Editing an antibody Fv against the terminase gpA endonuclease subunit

The surface covered by the binder was a patch of strands, connecting loops and a stretch of helix on the terminase gpA endonuclease subunit from Escherichia coli. The sequence used may represent only one domain of that protein.

Target sequence: GSCRSITGILSLYNRGDRRRWYWPCPHCGEYFQPCGDVVAGFRDIADPVLASEAAYIQCPSCSGRILPEQKRELNGRGVWLRDGESINADGSRYGDPRRSRIASFWMEGPAAAYQTLSQLVYKLLTAEQEYETTGSEETLKTVINTDWGLPYLPRASMEQRKSELLEQRAEPVPSRSVPDGVNFLVATVDV

Starting Fv: VH: EVQLVQSGAEVKKPGESLKISCKGSGYTSTKLFIGWVRQMPGKGLEWMGIINVNKSSARYSPSFQGQVTISADKSITTAYLQWSSLKASDTAMYYCARAQLLSGSQQYSLWGQGTLVTVSS VL: DIVMTQTPLSSPVTLGQPASISCRSSQSLAASPDVQLLSWLQQRPGQPPRLLIYEASNRFSGVPDRFSGSGAGTDFTLKISRVEAEDVGVYYCMQPIWLPLTFGGGTKVEIK

Co-folded model of the target and the binder:
């Protein structure tokens, strides 16, 4: 199998000002990225259905439990921060944000509106089981690349395909809006 | 044992500045959060804001944004509430409270004794 | 902002009799079907508030079992099964699910 489809997306993102999506924690107000590292509660449960229903987001600052039903409101309160930019709990920004003629945006799967956290975790767990039982990583690669919005790095050493294929085929960048239902978003805009 | 000890009562005139303190004992966690609550004479409780003491990062109630400053000194586990120019309407009891994680949510489980602030000409 | 409405405003009670305090929120406080993020505080005369109940029904450490909480969604109740003299004070509901934290207006429990 080839991993080429996701490798070049980071290259497009990296040419811009590298914006990431942040939520304000509903408990303490601190902003954090709703990334894969903050999804918790599912790894100690063997049954994929039960594990996916137990998943939640844990605030990295206060450890408070953020439940999947809070996603819609949190996306309404979210902000894009550029590389080098920071934000206080009161919403004021500081730092030395990266300058670029291109605005680039990256959102990971836990924040994506098109599916629930339970669905996202279920896809991951079942893809991991398939890999463990069959040795085929194709389903896992697809789930990581598309649903979780992350580059897949195969465990076995594999010939690296050039990221240049995706650079040759760079997509036109939509305006500053984030499309509904996008599960791996990289968007660039000439500014 | 964890306790919150607040600074003593204050009697001030309108226009004066004031900074009151809330000192915690026994805290070294990166998860120390202190909330401030106002209680006007004979009235209920009003949430003013919360601060992450270790990062000195505060979030305010919209009603108090710009009216007070919440700050912290993590080296002595102390949170502060500060006015640059007091008004008579700031006369109230001010409590600090620790936000403690209980069953995955922040609960105000420990309260200071209160600081009475009286602002009169 | 989530508005919290308490009834009654005052609850005079004969010693040894039960008291019941209601709290209604303007939005659901259900974080999941089995997690209701509603807290109850007690403020005795001249004292700071103290936490009684968290997550609608869990008694905090040191709270006597005559205090019980129930409810779901937007409607919650605090019950004192037999009121004692030390239970005199003002009781507040509070939601910790979304900043800004908001409190009910309070219910004064007093001995008649």

All structures and binding outcomes here were predicted in silico, and none was measured. Binder residues carry H: for the heavy chain or L: for the light chain, and target residues have no prefix. Numbering is sequential along each chain and follows no antibody scheme. Each step was compared with the parent sequence, meaning the best design up to that point.

1. Variant H:R59→G behaved as a compromised binder in the prediction. Neither the starting design nor this variant, stripped of a CDR-H2 side chain, could be placed reliably on the target, so no contact explained the loss. The arginine stayed.

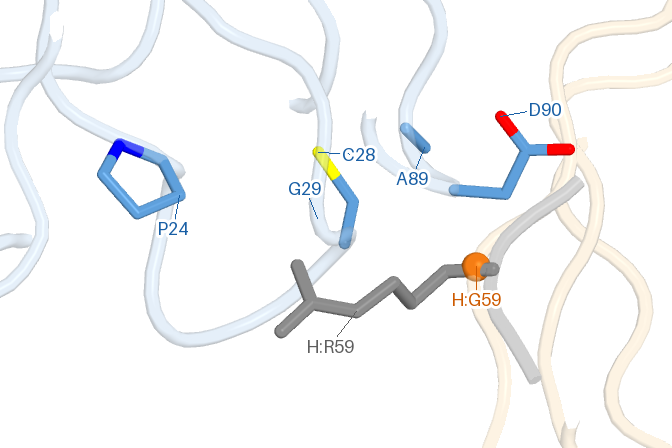
H:R59→G, with the old side chain in gray, the new residue in orange, and target P24, C28, G29, A89 and D90 in blue. Each close-up shows one of several predicted models, with close polar atoms joined by dashes; the text goes by what most predictions agree on, which may be fewer bonds.

2. Note re H:Q106→L: it greatly improved predicted affinity for the target. The parent sequence had lacked a dependable binding mode, but the variant adopted one, with this CDR-H3 leucine against H27, C28 and C62. A nonpolar side chain probably suited the cysteine-rich patch better than a polar amide. The edit was carried forward.

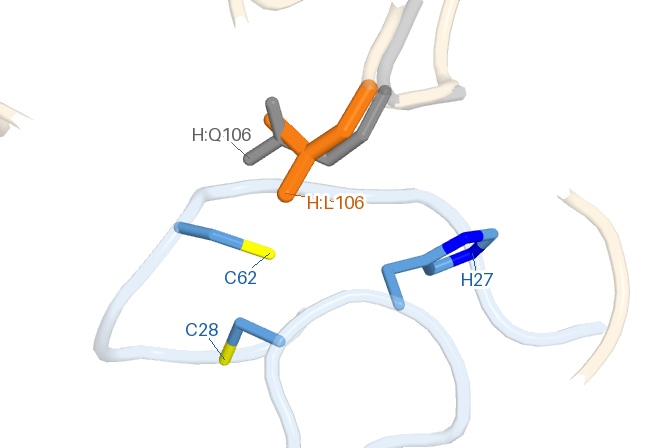
H:Q106→L with target H27, C28 and C62.

3. Modelled engagement of the target by the L:L101→R variant intensified. The CDR-L3 leucine had made no consistent contact, whereas arginine hydrogen-bonded to the backbone of P26 and H27, plausibly because its long side chain could bring donors to the carbonyls. L:V35 also met L67, while L:L99 lost its backbone bond with P26 and its contact with H27. This became the parent sequence.

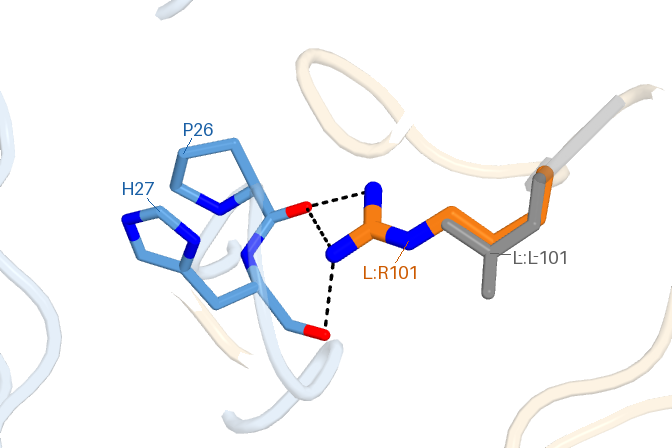
L:L101→R with target P26 and H27.

4. In terms of predicted binding, L:R101→W was a setback from the parent sequence. Tryptophan only grazed P26 and H27, and a new contact between H:K31 and C62 apparently did not make up for the arginine's hydrogen bonds. The edit was dropped.

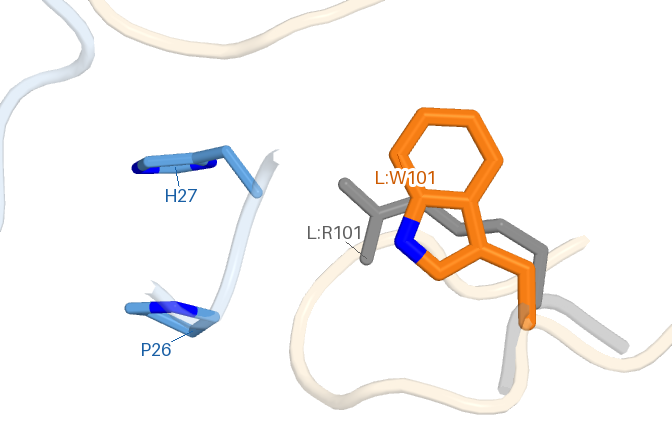
L:R101→W beside target P26 and H27.

5. Variant H:L101→Q + H:G104→Q behaved as a severely compromised binder in the model. In CDR-H3, H:Q101 traded the leucine's contact with S63 for packing and a hydrogen bond at the G64 backbone. H:Q104 lay against R65 but lacked the glycine's main-chain bond to it. Nearby, H:K55 gained a salt bridge with E30 but lost its bond to S61, and H:S57 and H:Y60 released E30 and D90, respectively. Neither edit could be blamed alone, and both were discarded.

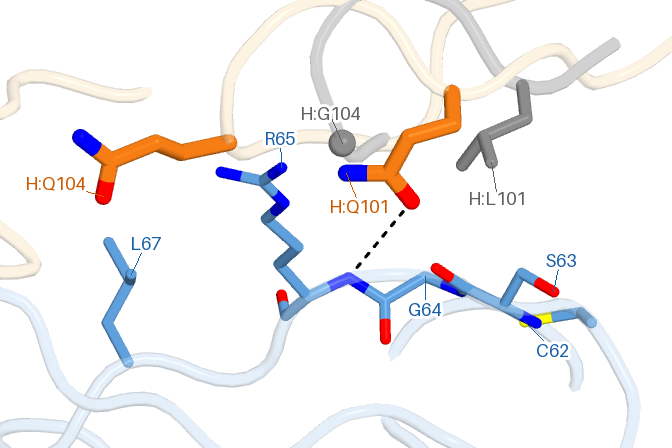
H:L101→Q + H:G104→Q with target C62, S63, G64, R65 and L67.

6. Note re L:A31→H + L:W98→R: the pair sharply weakened predicted affinity and left no reliable placement. In the parent sequence, L:A31 of CDR-L1 had touched L67, and L:W98 of CDR-L3 had spread across P26 and helix residues Q70, E73, L74 and R77. Losing that broad aromatic face was a plausible cause, although the histidine may have contributed. Neither edit was kept.

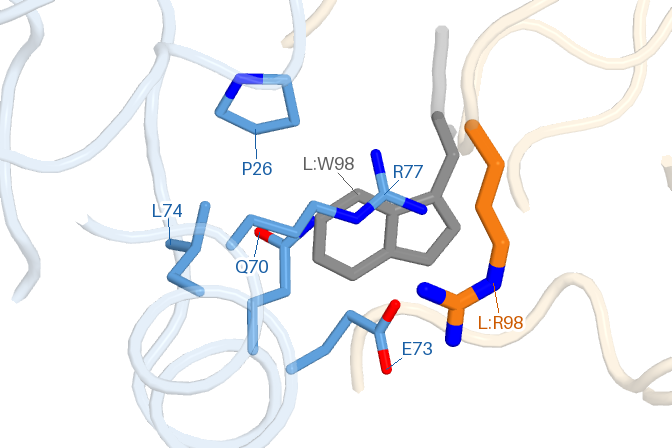
L:W98→R, with the variant laid onto the earlier design's pose, beside target P26, Q70, E73, L74 and R77.

7. Computed engagement of the target by the H:G104→E + L:W98→K variant waned steeply. The glutamate kept the main-chain bond with R65 and added packing and a salt bridge there. The lysine paired with E73 but abandoned the rest of the tryptophan's footprint. H:K55 also lost S61, and L:V35 lost L67. Charge pairs, which must compete with water, seemed a poor substitute for broad packing, though the edits were not separated. The parent sequence stood.

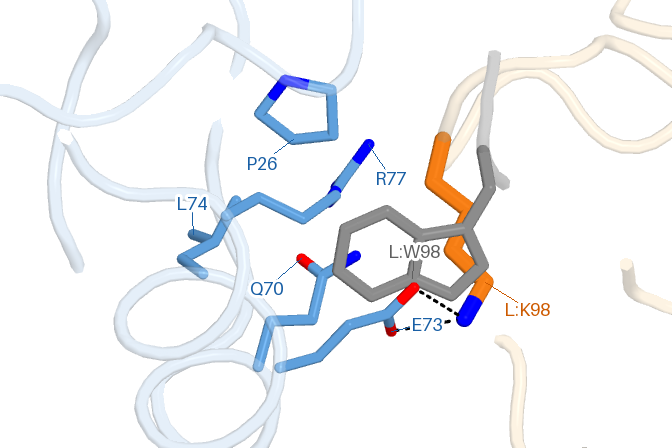
L:W98→K with target P26, Q70, E73, L74 and R77.

8. In terms of expected binding, H:N52→K fell behind the parent sequence. The CDR-H2 asparagine had hydrogen-bonded to E30, but lysine, despite its complementary charge, bonded to S61 instead. H:F33 and H:K55 both lost their hold on S61, suggesting that the longer side chain displaced its neighbors. A new bond from the L:I97 backbone to Q70 did not rescue the variant, and asparagine was retained.

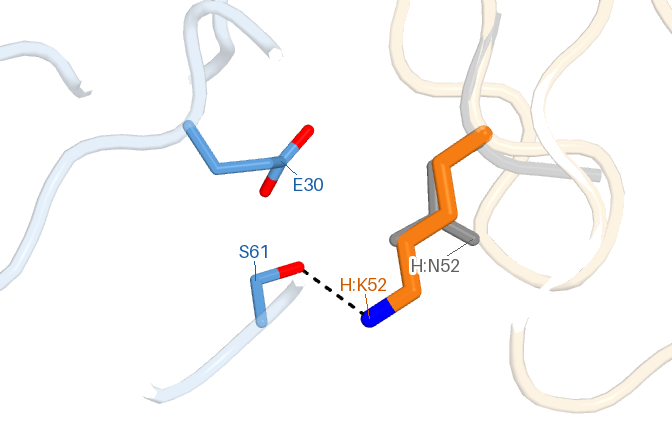
H:N52→K with target E30 and S61.

9. Variant H:L106→V was predicted to be a far poorer binder. The leucine had rested on H27, C28 and C62, and with valine the Fv had no dependable placement. Since glutamine had also fared badly here, the site appeared to need leucine's reach and shape as well as its nonpolar character. Leucine stayed.

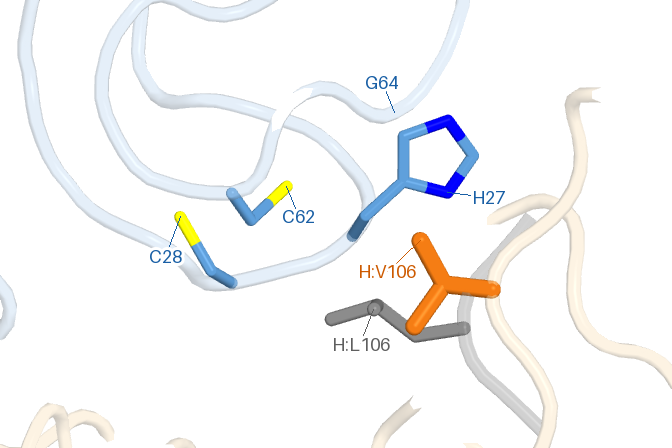
H:L106→V with target H27, C28, C62 and G64.

10. Note re L:R101→Y: it greatly weakened computed affinity. Tyrosine lay against H27 and bonded to its backbone, but did not reproduce the arginine's bond to P26. L:P96, L:L99 and H:K31 gained contacts, while H:K55 lost S61 and H:Y60 lost D90. Only arginine had bridged the P26 and H27 backbones, which may explain its advantage, but the contacts did not show why tyrosine cost more than tryptophan. The edit was rejected.

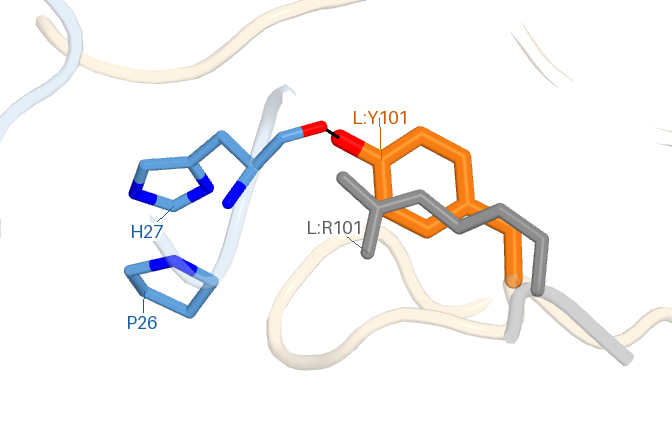
L:R101→Y with target P26 and H27.

11. Predicted engagement of the target by the H:S103→D + L:P96→N variant strengthened. In CDR-H3, the serine had made no lasting contact, whereas the aspartate hydrogen-bonded to R65 through its own backbone. In CDR-L3, asparagine only brushed H27, as proline had. The new bond may have helped, but neither edit was tested alone. Both entered the parent sequence.

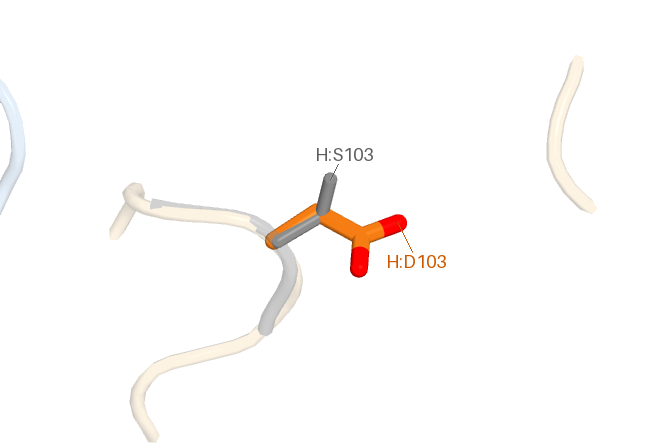
H:S103→D, with no target residue near enough to be drawn.

12. In terms of modelled binding, L:S32→K was a large step backward. Both residues touched L67 from CDR-L1, but neighboring L:A31 lost its contact with Q70. The long, charged side chain may have shifted the loop, although so small a change in contacts hardly explained the size of the drop. Serine was kept.

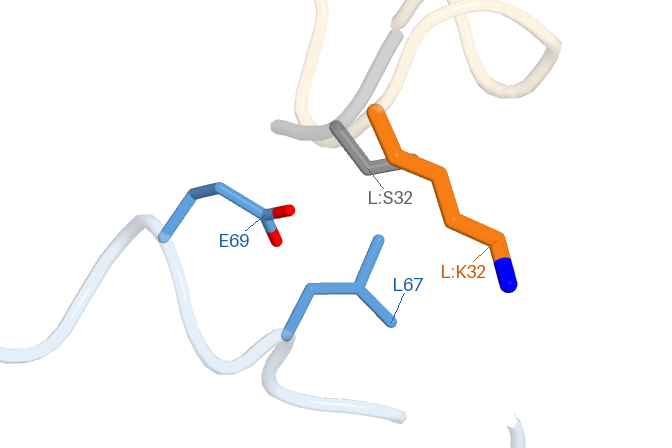
L:S32→K with target L67 and E69.

13. Variant H:N52→Y + L:S32→K behaved as a badly compromised binder in the prediction. The original residues had engaged E30 and L67, respectively, and the variant could not be positioned with confidence. The lysine had already been very costly alone, so the tyrosine's effect remained unknown. Both edits were dropped.

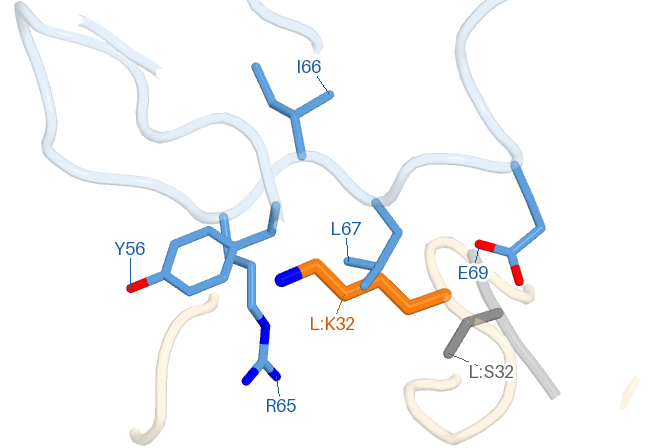
L:S32→K, with the variant laid onto the earlier design's pose, beside target Y56, R65, I66, L67 and E69.

14. Note re H:K31→L + L:S32→Y: together they weakened predicted affinity. The CDR-H1 lysine had rested on S61 and hydrogen-bonded to S63, and leucine held neither. Tyrosine kept L67 and reached P68. L:I97 and L:L99 gained contacts, but H:D103 lost R65 and L:A31 lost Q70. The added contacts apparently did not repay the losses, and the parent sequence was retained.

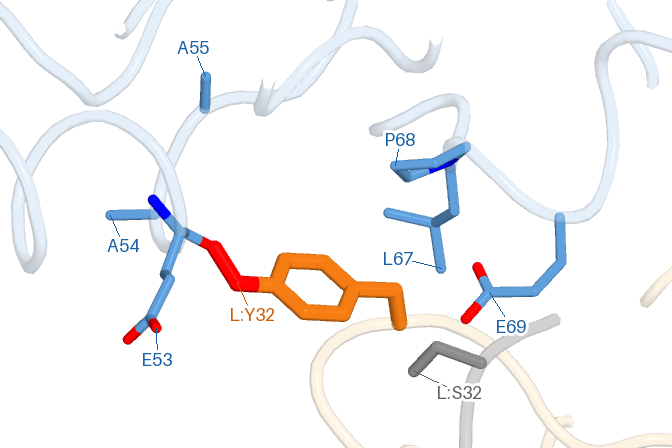
L:S32→Y with target E53, A54, A55, L67, P68 and E69.

15. Computed engagement of the target by the L:N96→T variant persisted essentially unchanged. Threonine, like asparagine, only skimmed H27, which suggested that this side chain contributed little directly. Asparagine stayed.

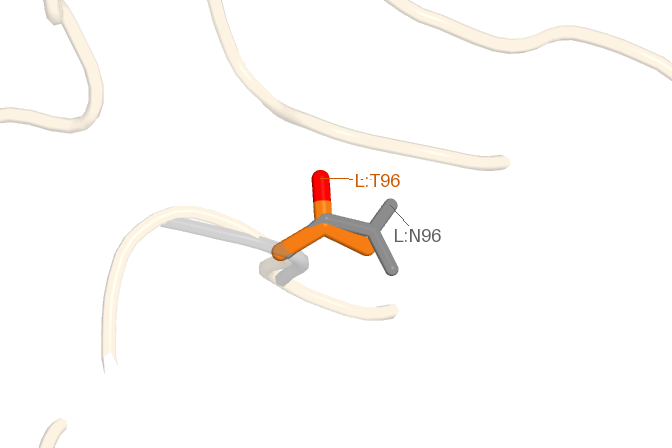
L:N96→T, with no target residue close enough to show.

16. In terms of predicted binding, H:K31→F + L:P33→Y lost ground to the parent sequence. Phenylalanine gave up the lysine's contacts with S61 and S63, and the CDR-L1 tyrosine lost the proline's faint touch on E69. Neither ring found a stable partner. H:N52 and L:I97 gained contacts, but L:A31 left Q70 and L:S32 left L67, perhaps because proline had helped shape that loop. Neither edit was kept.

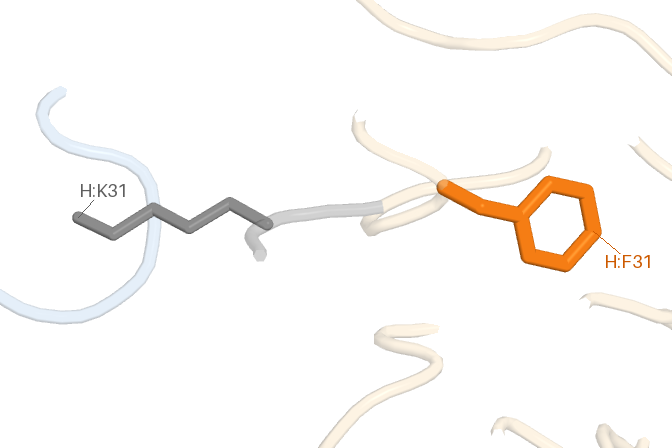
H:K31→F, with the old binder laid onto the new pose and no target residue near enough to be drawn.

17. Variant H:G104→D was modelled as a weaker binder. Aspartate preserved the glycine's main-chain bond with R65 and added packing and a salt bridge, yet H:D103 lost its bond to R65 and L:A31 lost Q70. Glycine may have allowed a loop shape that served its neighbors better. The edit was dropped.

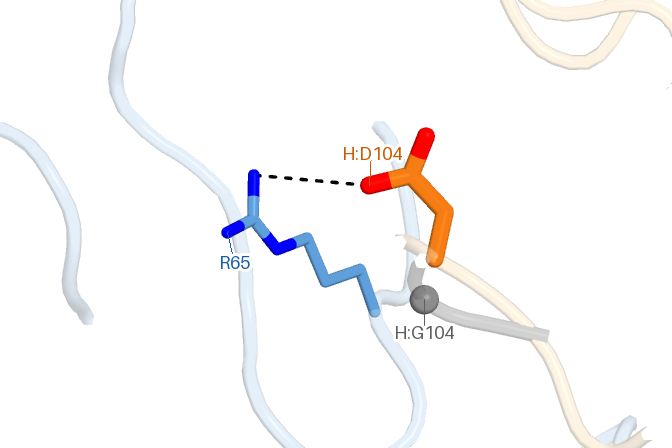
H:G104→D with target R65.

The best design was the one from step 11, carrying H:S103→D + H:Q106→L + L:P96→N + L:L101→R. It was predicted to bind far better than the start, with a confidently modelled interface.

Final Fv: VH: EVQLVQSGAEVKKPGESLKISCKGSGYTSTKLFIGWVRQMPGKGLEWMGIINVNKSSARYSPSFQGQVTISADKSITTAYLQWSSLKASDTAMYYCARAQLLDGSLQYSLWGQGTLVTVSS VL: DIVMTQTPLSSPVTLGQPASISCRSSQSLAASPDVQLLSWLQQRPGQPPRLLIYEASNRFSGVPDRFSGSGAGTDFTLKISRVEAEDVGVYYCMQNIWLPRTFGGGTKVEIK

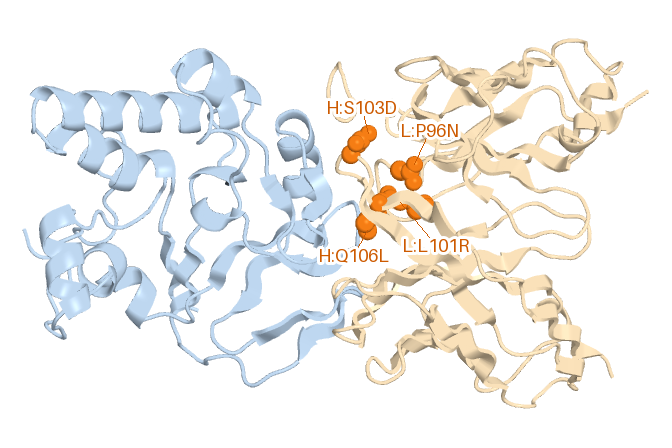
The whole final complex, with the target in pale blue, the binder in pale orange and the side chains that differ from the start as orange spheres.

The predictions favored a binder that covered H27, C28 and C62 with leucine at H:106 and bonded to the P26 and H27 backbone with arginine at L:101. They also favored keeping the broad ring of L:W98 across P26 and the helix, although it was only ever replaced alongside another edit. At R65, the preferred arrangement used main-chain bonds from H:D103 and H:G104. Around this core, the best design retained hydrogen-bonding side chains at H:K31 and H:N52, facing S63 and E30, and small residues at L:A31 and L:S32 against L67.

The predictions disfavored valine or glutamine at H:106, aromatic rings at L:101, lysine at H:52, and every variant that enlarged L:S32, gave H:G104 a side chain or made H:K31 nonpolar. New salt bridges did not rescue variants that gave up existing packing or backbone bonds.